# Side-chain changes in a minibinder against a bacterial polyketide cyclase

A strand phenylalanine, with an arginine and a lysine close by, marked the site on this bacterial polyketide cyclase, offering a 64-residue minibinder a nonpolar ring beside positive charge. All structures and binding effects described here were predicted by a model, and none was measured in an experiment.

Target sequence: MKSYEVHRHIEAEPAVVWAALTDSDRLIAADTGIQRIDGRMELGDTFTLWSEAVPGRGFKTRVTLREAPLRMVWEGGLPAGLFRGVRSFTLTPSAGGTDFVMREEFTGPMLALIWRNMPDLQPHFDTFAEGLGRTTEATR

Starting binder: MRALLIALAIALLLLAIARYYQYRYENDEDGDDDDAVYADQYIVYGEMIYKEVVRRMREAAAQQ

Computed backbone of the complex, before any changes:
Amino acid sequence: MKSYEVHRHIEAEPAVVWAALTDSDRLIAADTGIQRIDGRMELGDTFTLWSEAVPGRGFKTRVTLREAPLRMVWEGGLPAGLFRGVRSFTLTPSAGGTDFVMREEFTGPMLALIWRNMPDLQPHFDTFAEGLGRTTEATR
Amino acid sequence: MRALLIALAIALLLLAIARYYQYRYENDEDGDDDDAVYADQYIVYGEMIYKEVVRRMREAAAQQ
């Protein structure tokens, strides 16, 4: 298993952070590194995600868990578990706001053959958390 | 060896699936813009696996 993770304390309530996290137009405008989202982010829906991590290429992403305003999970990859990325968003109430965690875990038998050629996603995770924090902290 | 040949077969299958989605997108009574996205995804993953398999086969050949 390989993974990436970012933590950020955001000085906004979980519902405010959640509203931004689930609003695709707002994510794009907030310099999170998300370039385009086609489709809805409702439970069971599949959307297409374009990000600065792999410019010019869209990736089908499925919402497999959505528990407003605290947790959402996105899944993508290859069928039959050959390669699977599971990205989780967790909002935990804390003093003065929300502890935000975004984590992605990669699994599957093809991971060892894919990993060497994957881009390093850590800077993109950092950018996402920064943008989300800025847009939500500005909206008091 | 055998694992690398299996991985190569998987990479080639993914690239064939990408070709199918590209064909469907281009010949579109039933195809749509999602077919183009799927074609790109299967190309991306298929090429990553193929490149790594070739790299490992070259290493194995250099060690004989």

The binder's second helix supplied most of the starting interface. Its Q41, V44 and Y45 surrounded that phenylalanine, target F59, while D34 and D40 formed salt bridges with target K60 and R57, respectively. Farther along, it met the target helix containing L113, I114, R116 and N117. The starting design served as the first lead.

## I10V + R56Y

The variant carrying I10V + R56Y was predicted to bind far worse than the start and was dropped. Binder R56 had donated a hydrogen bond to the backbone of target A112. Tyrosine stayed against target L113 but lost that bond, while the shorter V10 scarcely reached target M110. Either loss may have mattered, and a new hydrogen bond from binder E52 to target N117 evidently did not compensate.

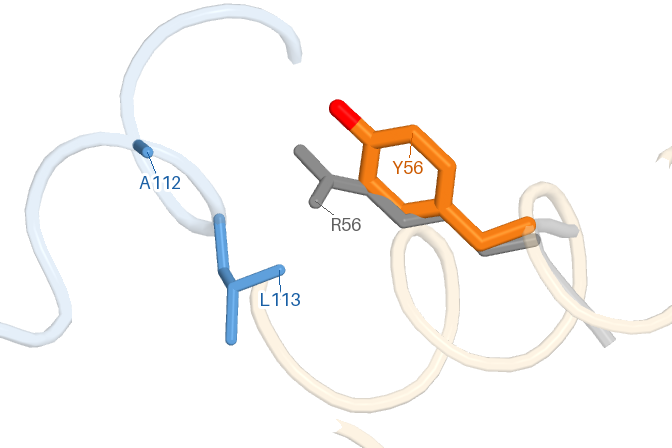
R56Y is shown near target A112 and L113, with the old side chain in gray, the new one in orange and target residues in blue. Throughout, dashed lines are the polar contacts of just the one model drawn; the text follows the consensus of the predictions, so the two can differ.

## L14E + R56M

With L14E + R56M, computed binding went down, so the start remained the current lead. Binder L14 had rested against target L78, a nonpolar partner that the charged glutamate only grazed. Methionine, which cannot donate arginine's side-chain hydrogen bond, made no lasting target contact. Binder A7 gained target L113, but binder Y42 lost target P79. The cost could have come from either change.

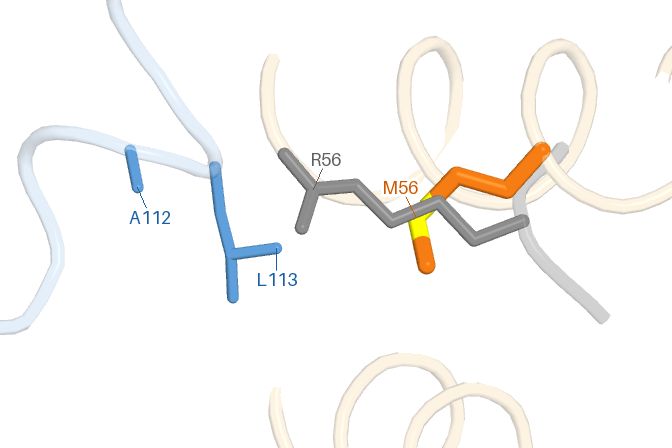
R56M is shown with target A112 and L113.

## Y38V + K51Y

Y38V + K51Y made the design far less likely to bind, by the model, and was not kept. Binder Y38 had lain against target K60, whereas K51 only brushed target N117. The variant could not be placed reliably, leaving its contacts unknown. One possibility was that valine, small and poorly suited to helices, could not replace a ring lying along the lysine.

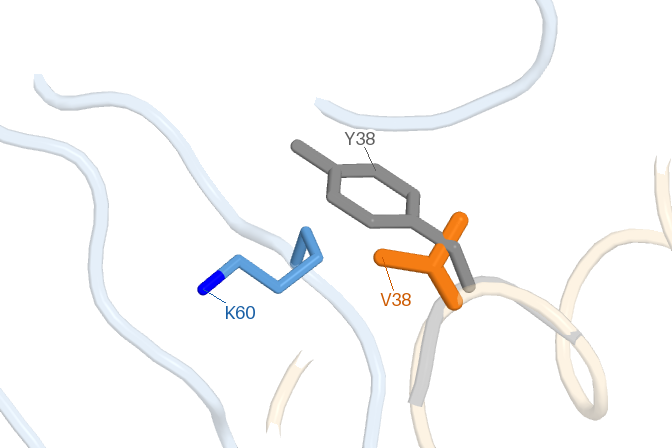
Y38V appears beside target K60, with the variant laid onto the earlier design's pose.

## Q41I + M48W

The Q41I + M48W variant was predicted to bind more tightly and became the current lead. Binder M48 had touched target N117 and M118. Tryptophan kept both, extended to target V54, I114 and P119, and formed hydrogen bonds with N117 involving backbone atoms. Its broad ring and NH group plausibly suited this mix of nonpolar and polar partners.

Binder I41 stayed against target F59 and K60 but gave up glutamine's hydrogen bond to the K60 backbone. The new contacts were concentrated at position 48, although the paired changes could not be credited separately.

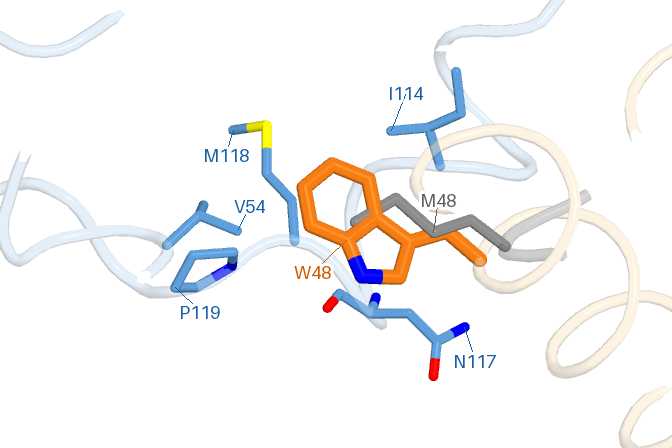
M48W is shown among target V54, I114, N117, M118 and P119.

## I41M + Y45H

Adding I41M + Y45H gave a variant predicted to bind more weakly, and the lead was unchanged. Binder M41 preserved the contacts with target F59 and K60. Binder H45 still met target F59, L78 and F83, but no longer reached G77 or I114. The smaller, more polar ring probably covered this hydrophobic patch less well, though methionine's flexibility may also have carried a cost.

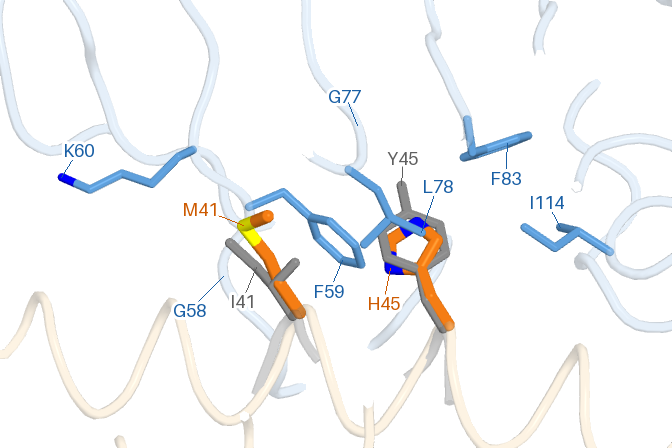
Y45H and I41M are shown with target F59, K60, G77, L78, F83 and I114.

## Y42M + Y45L

Computed binding fell sharply with Y42M + Y45L, and both changes were discarded. Binder Y42 had covered target L78 and P79, while methionine only skimmed L78. Binder L45 retained target L78 and F83 but lost F59, G77 and I114. Despite new contacts elsewhere with target V54 and R57, the result suggested that hydrophobicity alone could not replace the reach of these aromatic rings.

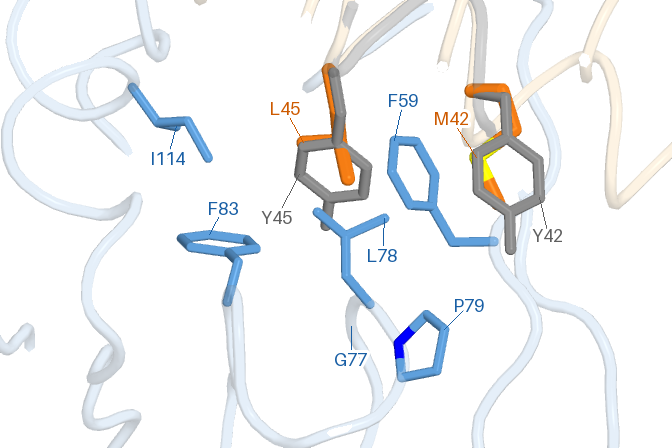
Y45L and Y42M appear with target F59, G77, L78, P79, F83 and I114.

## A7F + E52L

A7F + E52L was predicted to bind much worse than the current lead and was set aside. In the lead, binder E52 lay against target L113 and formed a salt bridge with R116, while binder A7 made marginal contact with L113. No dependable arrangement emerged for the variant. Leucine could not supply the charge, and phenylalanine may have been too bulky for alanine's place.

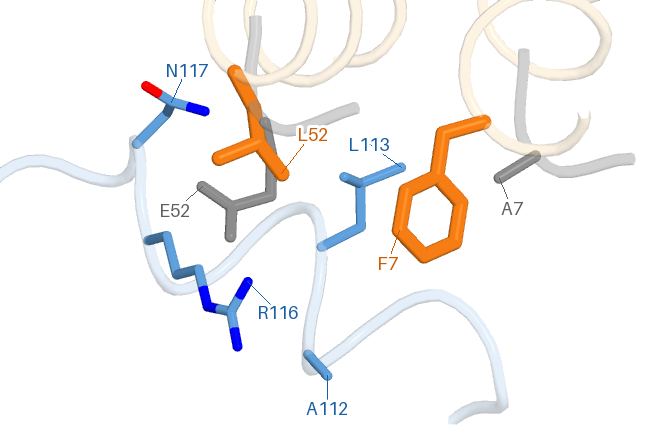
E52L and A7F are shown near target A112, L113, R116 and N117.

## M1D + A7P

M1D + A7P made the design more likely to bind, by the model, and both changes were carried forward. In the first helix, binder P7 settled against target L113, which alanine had only grazed. Position 1 had no persistent target contact before or after. Proline's compact nonpolar ring may have helped despite its tendency to disturb helices, but an indirect effect of aspartate at the N-terminus was also possible.

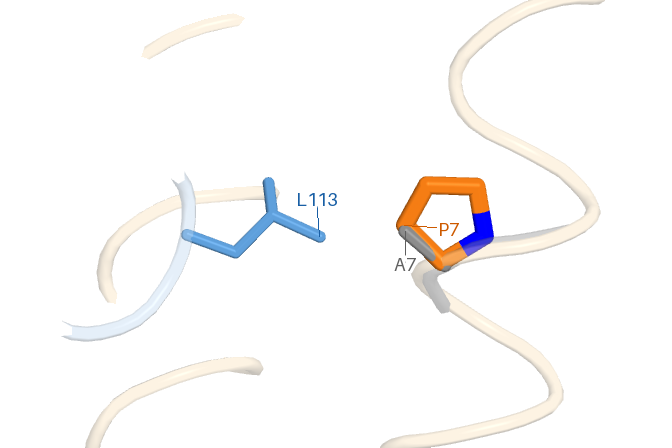
A7P is shown beside target L113.

## D40R + Y45R

The variant with D40R + Y45R was predicted to bind far more weakly and was not retained. Binder D40 had paired with target R57, and Y45 had covered the patch around target F59 and F83. The model found no trustworthy placement for the variant. Both changes looked chemically unfavorable, since one would face a like charge and the other would bring charge onto a nonpolar surface.

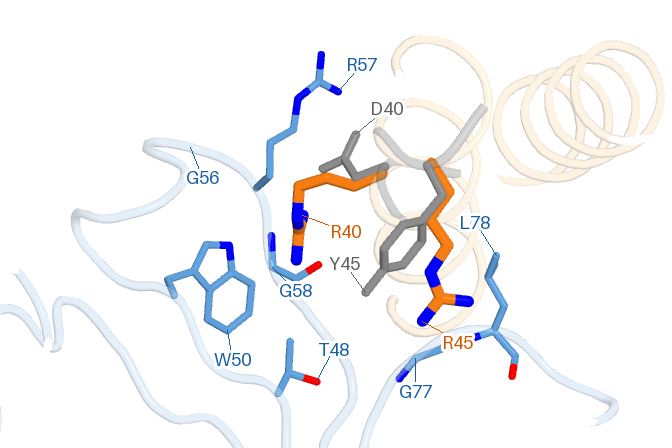
Y45R and D40R are laid onto the earlier design's pose, near target residues including R57, G58, G77 and L78.

## I41W + E52N

With I41W + E52N, computed binding dropped steeply, leaving the lead in place. Binder W41 kept target F59, reached G76 and G77 and hydrogen-bonded to the G58 backbone, but left K60. Binder N52 formed hydrogen bonds with target N117 instead of the salt bridge with R116.

The first helix also changed partners: P7 lost target L113, I10 moved from target M110 to L113, and L14 moved from target L78 to M110. This suggested a shifted binder, whose new hydrogen bonds did not repay the disturbed fit.

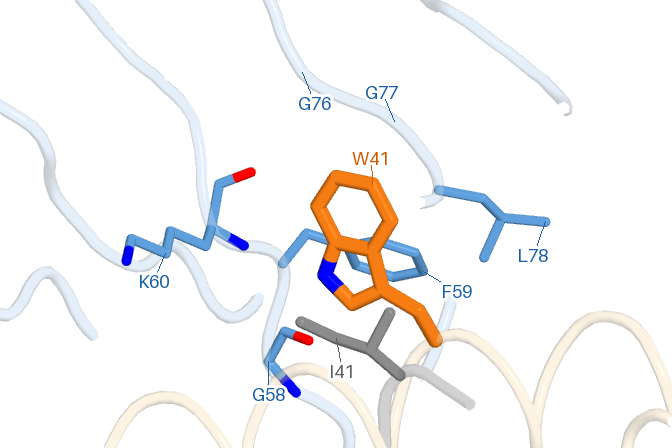
I41W is shown with target G58, F59, K60, G76, G77 and L78.

## Q22R + I43L

Q22R + I43L was predicted to bind better, and this variant became the current lead. Binder position 22 made no sustained target contact with either side chain, and L43, like I43, only brushed target R57. The contacts did not explain the gain. Leucine's greater preference for helices offered one untested explanation.

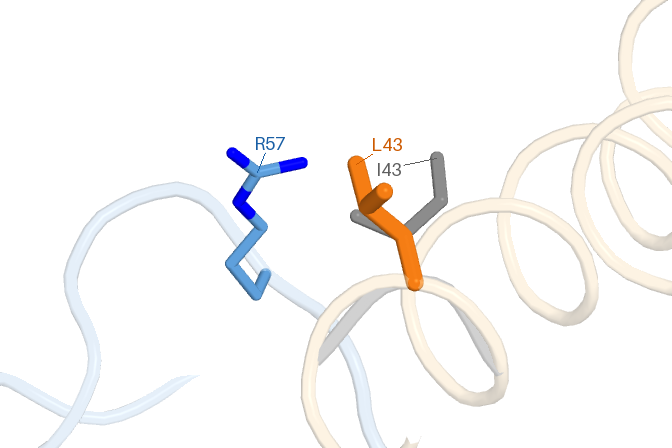
I43L appears next to target R57.

## D40G + Y45L

By the model, D40G + Y45L was much less likely to bind, so it was dropped. The changes removed the carboxylate that had paired with target R57 and the ring that had spanned target F59, G77, L78 and F83. The new binding geometry was uncertain. Leucine had covered less of that patch in an earlier variant, and glycine may also have loosened the helix.

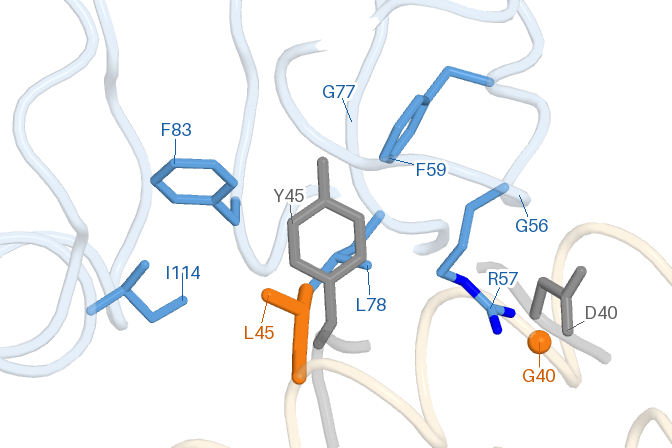
Y45L and D40G are shown with target residues including R57, F59, G77, L78 and F83.

## I41Q + V44Y

Combining I41Q + V44Y sent computed binding far down, and the current lead stood. Binder Q41 recovered its hydrogen bond to the target K60 backbone, and Y44 added target V54 while keeping R57 and F59. However, binder W48 lost its hydrogen bond to the target N117 backbone. Because W48 had also touched V54, the larger residue a helical turn away may have crowded it, though the return to glutamine could have contributed.

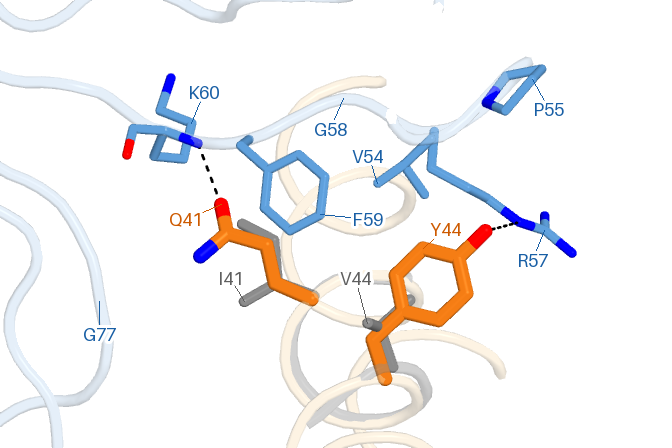
I41Q and V44Y appear among target residues including V54, R57, F59 and K60.

## Y45M + I49Y

The Y45M + I49Y variant was predicted to bind far worse and went no further. Binder Y45 had occupied the patch around target F59 and F83, with I49 nestled against target M110, L113 and I114. The modelled complex was too uncertain to assign new contacts. Losing a ring at position 45 and forcing one in at 49 could each have spoiled the fit.

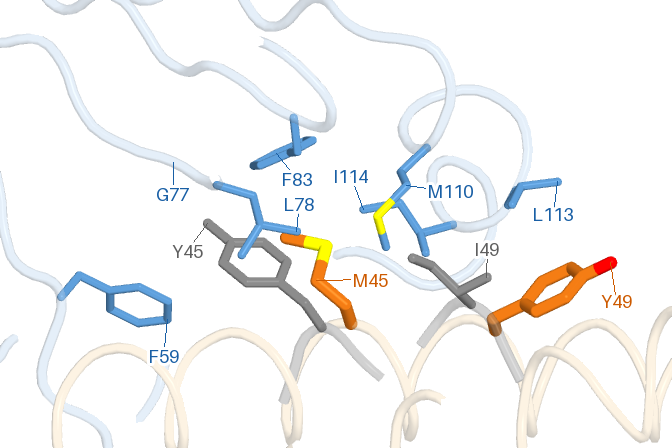
Y45M and I49Y are shown with target F59, G77, L78, F83, M110, L113 and I114.

## Y38E + Y45K

Y38E + Y45K left the design far less likely to bind, by the model, and neither change was kept. Glutamate might in principle have paired with target K60, where binder Y38 had rested, but no reliable structure supported this. Lysine at position 45 would have brought charge to target F59, L78 and F83, probably a poor match, as with arginine earlier.

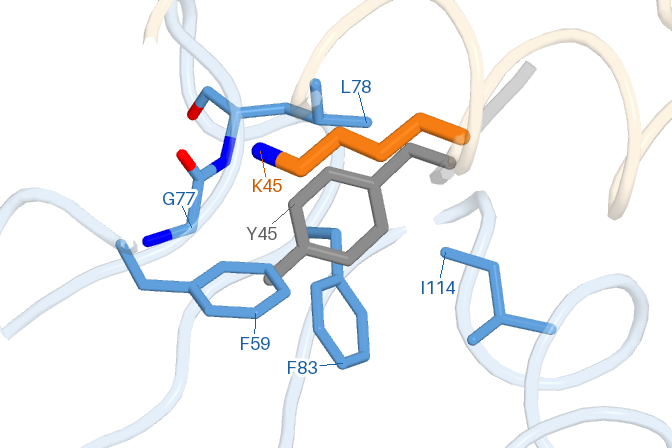
Y45K is laid onto the earlier design's pose beside target F59, G77, L78, F83 and I114.

## V37A + Y42W

A large fall in computed binding followed V37A + Y42W, and the lead was retained. Binder V37 had fitted against target T48, W50 and K60, whereas alanine only grazed T48 and G58. Binder W42 kept tyrosine's partners, target L78 and P79. Elsewhere, binder D40 gained a hydrogen bond to the target G58 backbone, but I41 lost target F59, E52 lost its salt bridge and R56 lost target L113. Shrinking one side chain while enlarging another may have tilted the helix.

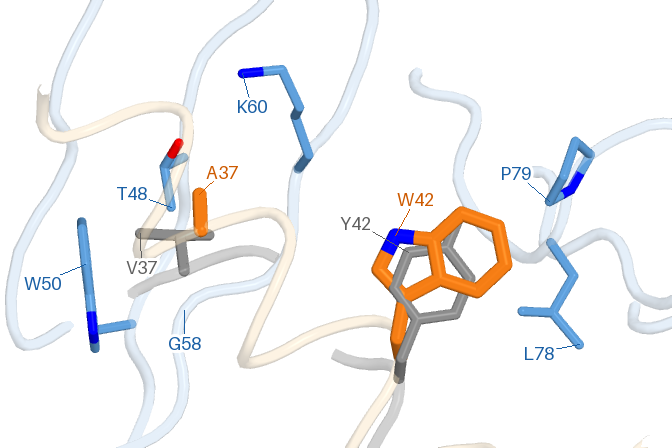
V37A and Y42W are shown with target T48, W50, G58, K60, L78 and P79.

## I49F + E52K

The variant bearing I49F + E52K was predicted to bind much more weakly and was discarded. Binder I49 had sat against target M110, L113 and I114, and E52 had paired with target R116. With no credible placement for the variant, the explanation remained tentative: phenylalanine may have overfilled isoleucine's space, and lysine may have been repelled by R116.

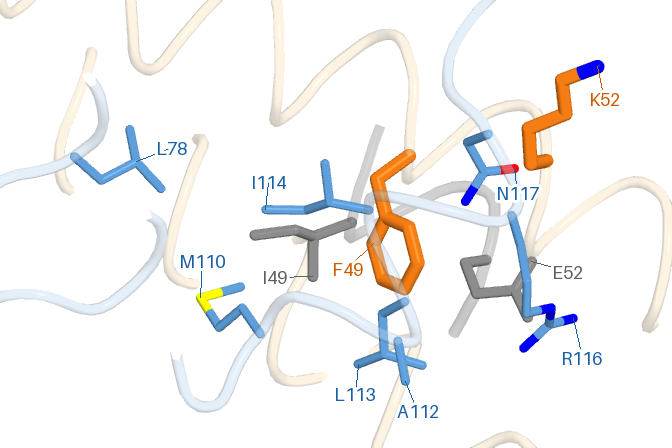
I49F and E52K appear near target residues including M110, L113, I114 and R116.

## D40P + I49V

D40P + I49V was predicted to bind far worse and did not replace the current lead. Proline lost the salt bridge with target R57 and may have strained the second helix. The shorter binder V49 kept target L113 but no longer reached M110 or I114. Binder V37 also lost target W50, and binder R56 lost target L113, suggesting a loosening at both ends of the interface.

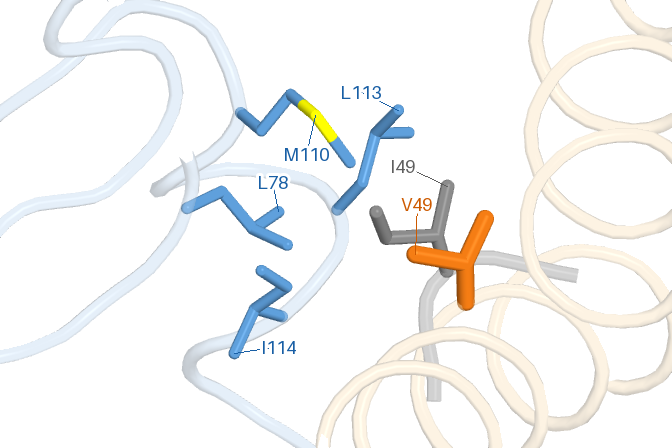
I49V is shown with target L78, M110, L113 and I114.

## The final design and what the predictions favored

The best design overall carried M1D + A7P + Q22R + Q41I + I43L + M48W. It was predicted to bind far better than the start, and its interface was modelled with confidence.

Final binder: DRALLIPLAIALLLLAIARYYRYRYENDEDGDDDDAVYADIYLVYGEWIYKEVVRRMREAAAQQ

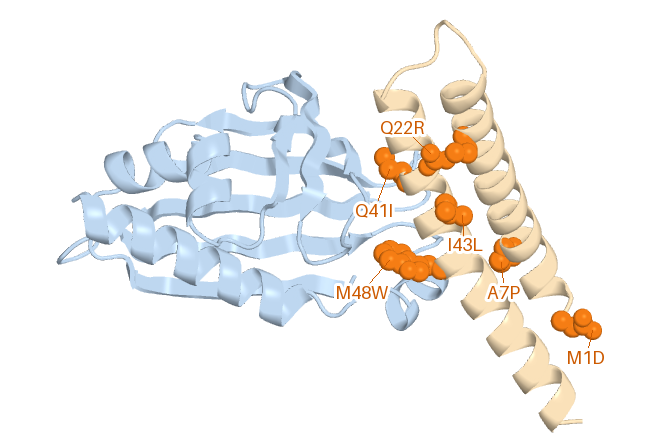
The whole final complex is shown with the target in pale blue, the binder in pale orange and side chains that differ from the start as orange spheres.

Because every variant paired its changes, preferences at single positions remained inferences. The predictions favored a hydrophobic face on the binder's second helix: V37 against target T48 and W50, I41 and a compact V44 against target F59, Y42 beside target L78 and P79, and I49 against target M110, L113 and I114. Large aromatics completed that face, with Y45 over target F59, L78 and F83, and W48 reaching from target V54 to P119 while hydrogen-bonding to N117. The first helix added nonpolar support through P7, I10 and L14.

At the rim, the favored design kept acidic D34, D40 and E52 opposite target K60, R57 and R116, along with binder Y38 against K60 and binder R56 as a donor to the target A112 backbone. The predictions argued against removing or reversing the charges at binder positions 40 and 52, shrinking 37, enlarging 41 or 44 to an aromatic, and resizing 49. Most consistently, they favored keeping tyrosine at position 45, since computed binding fell in every variant that replaced it.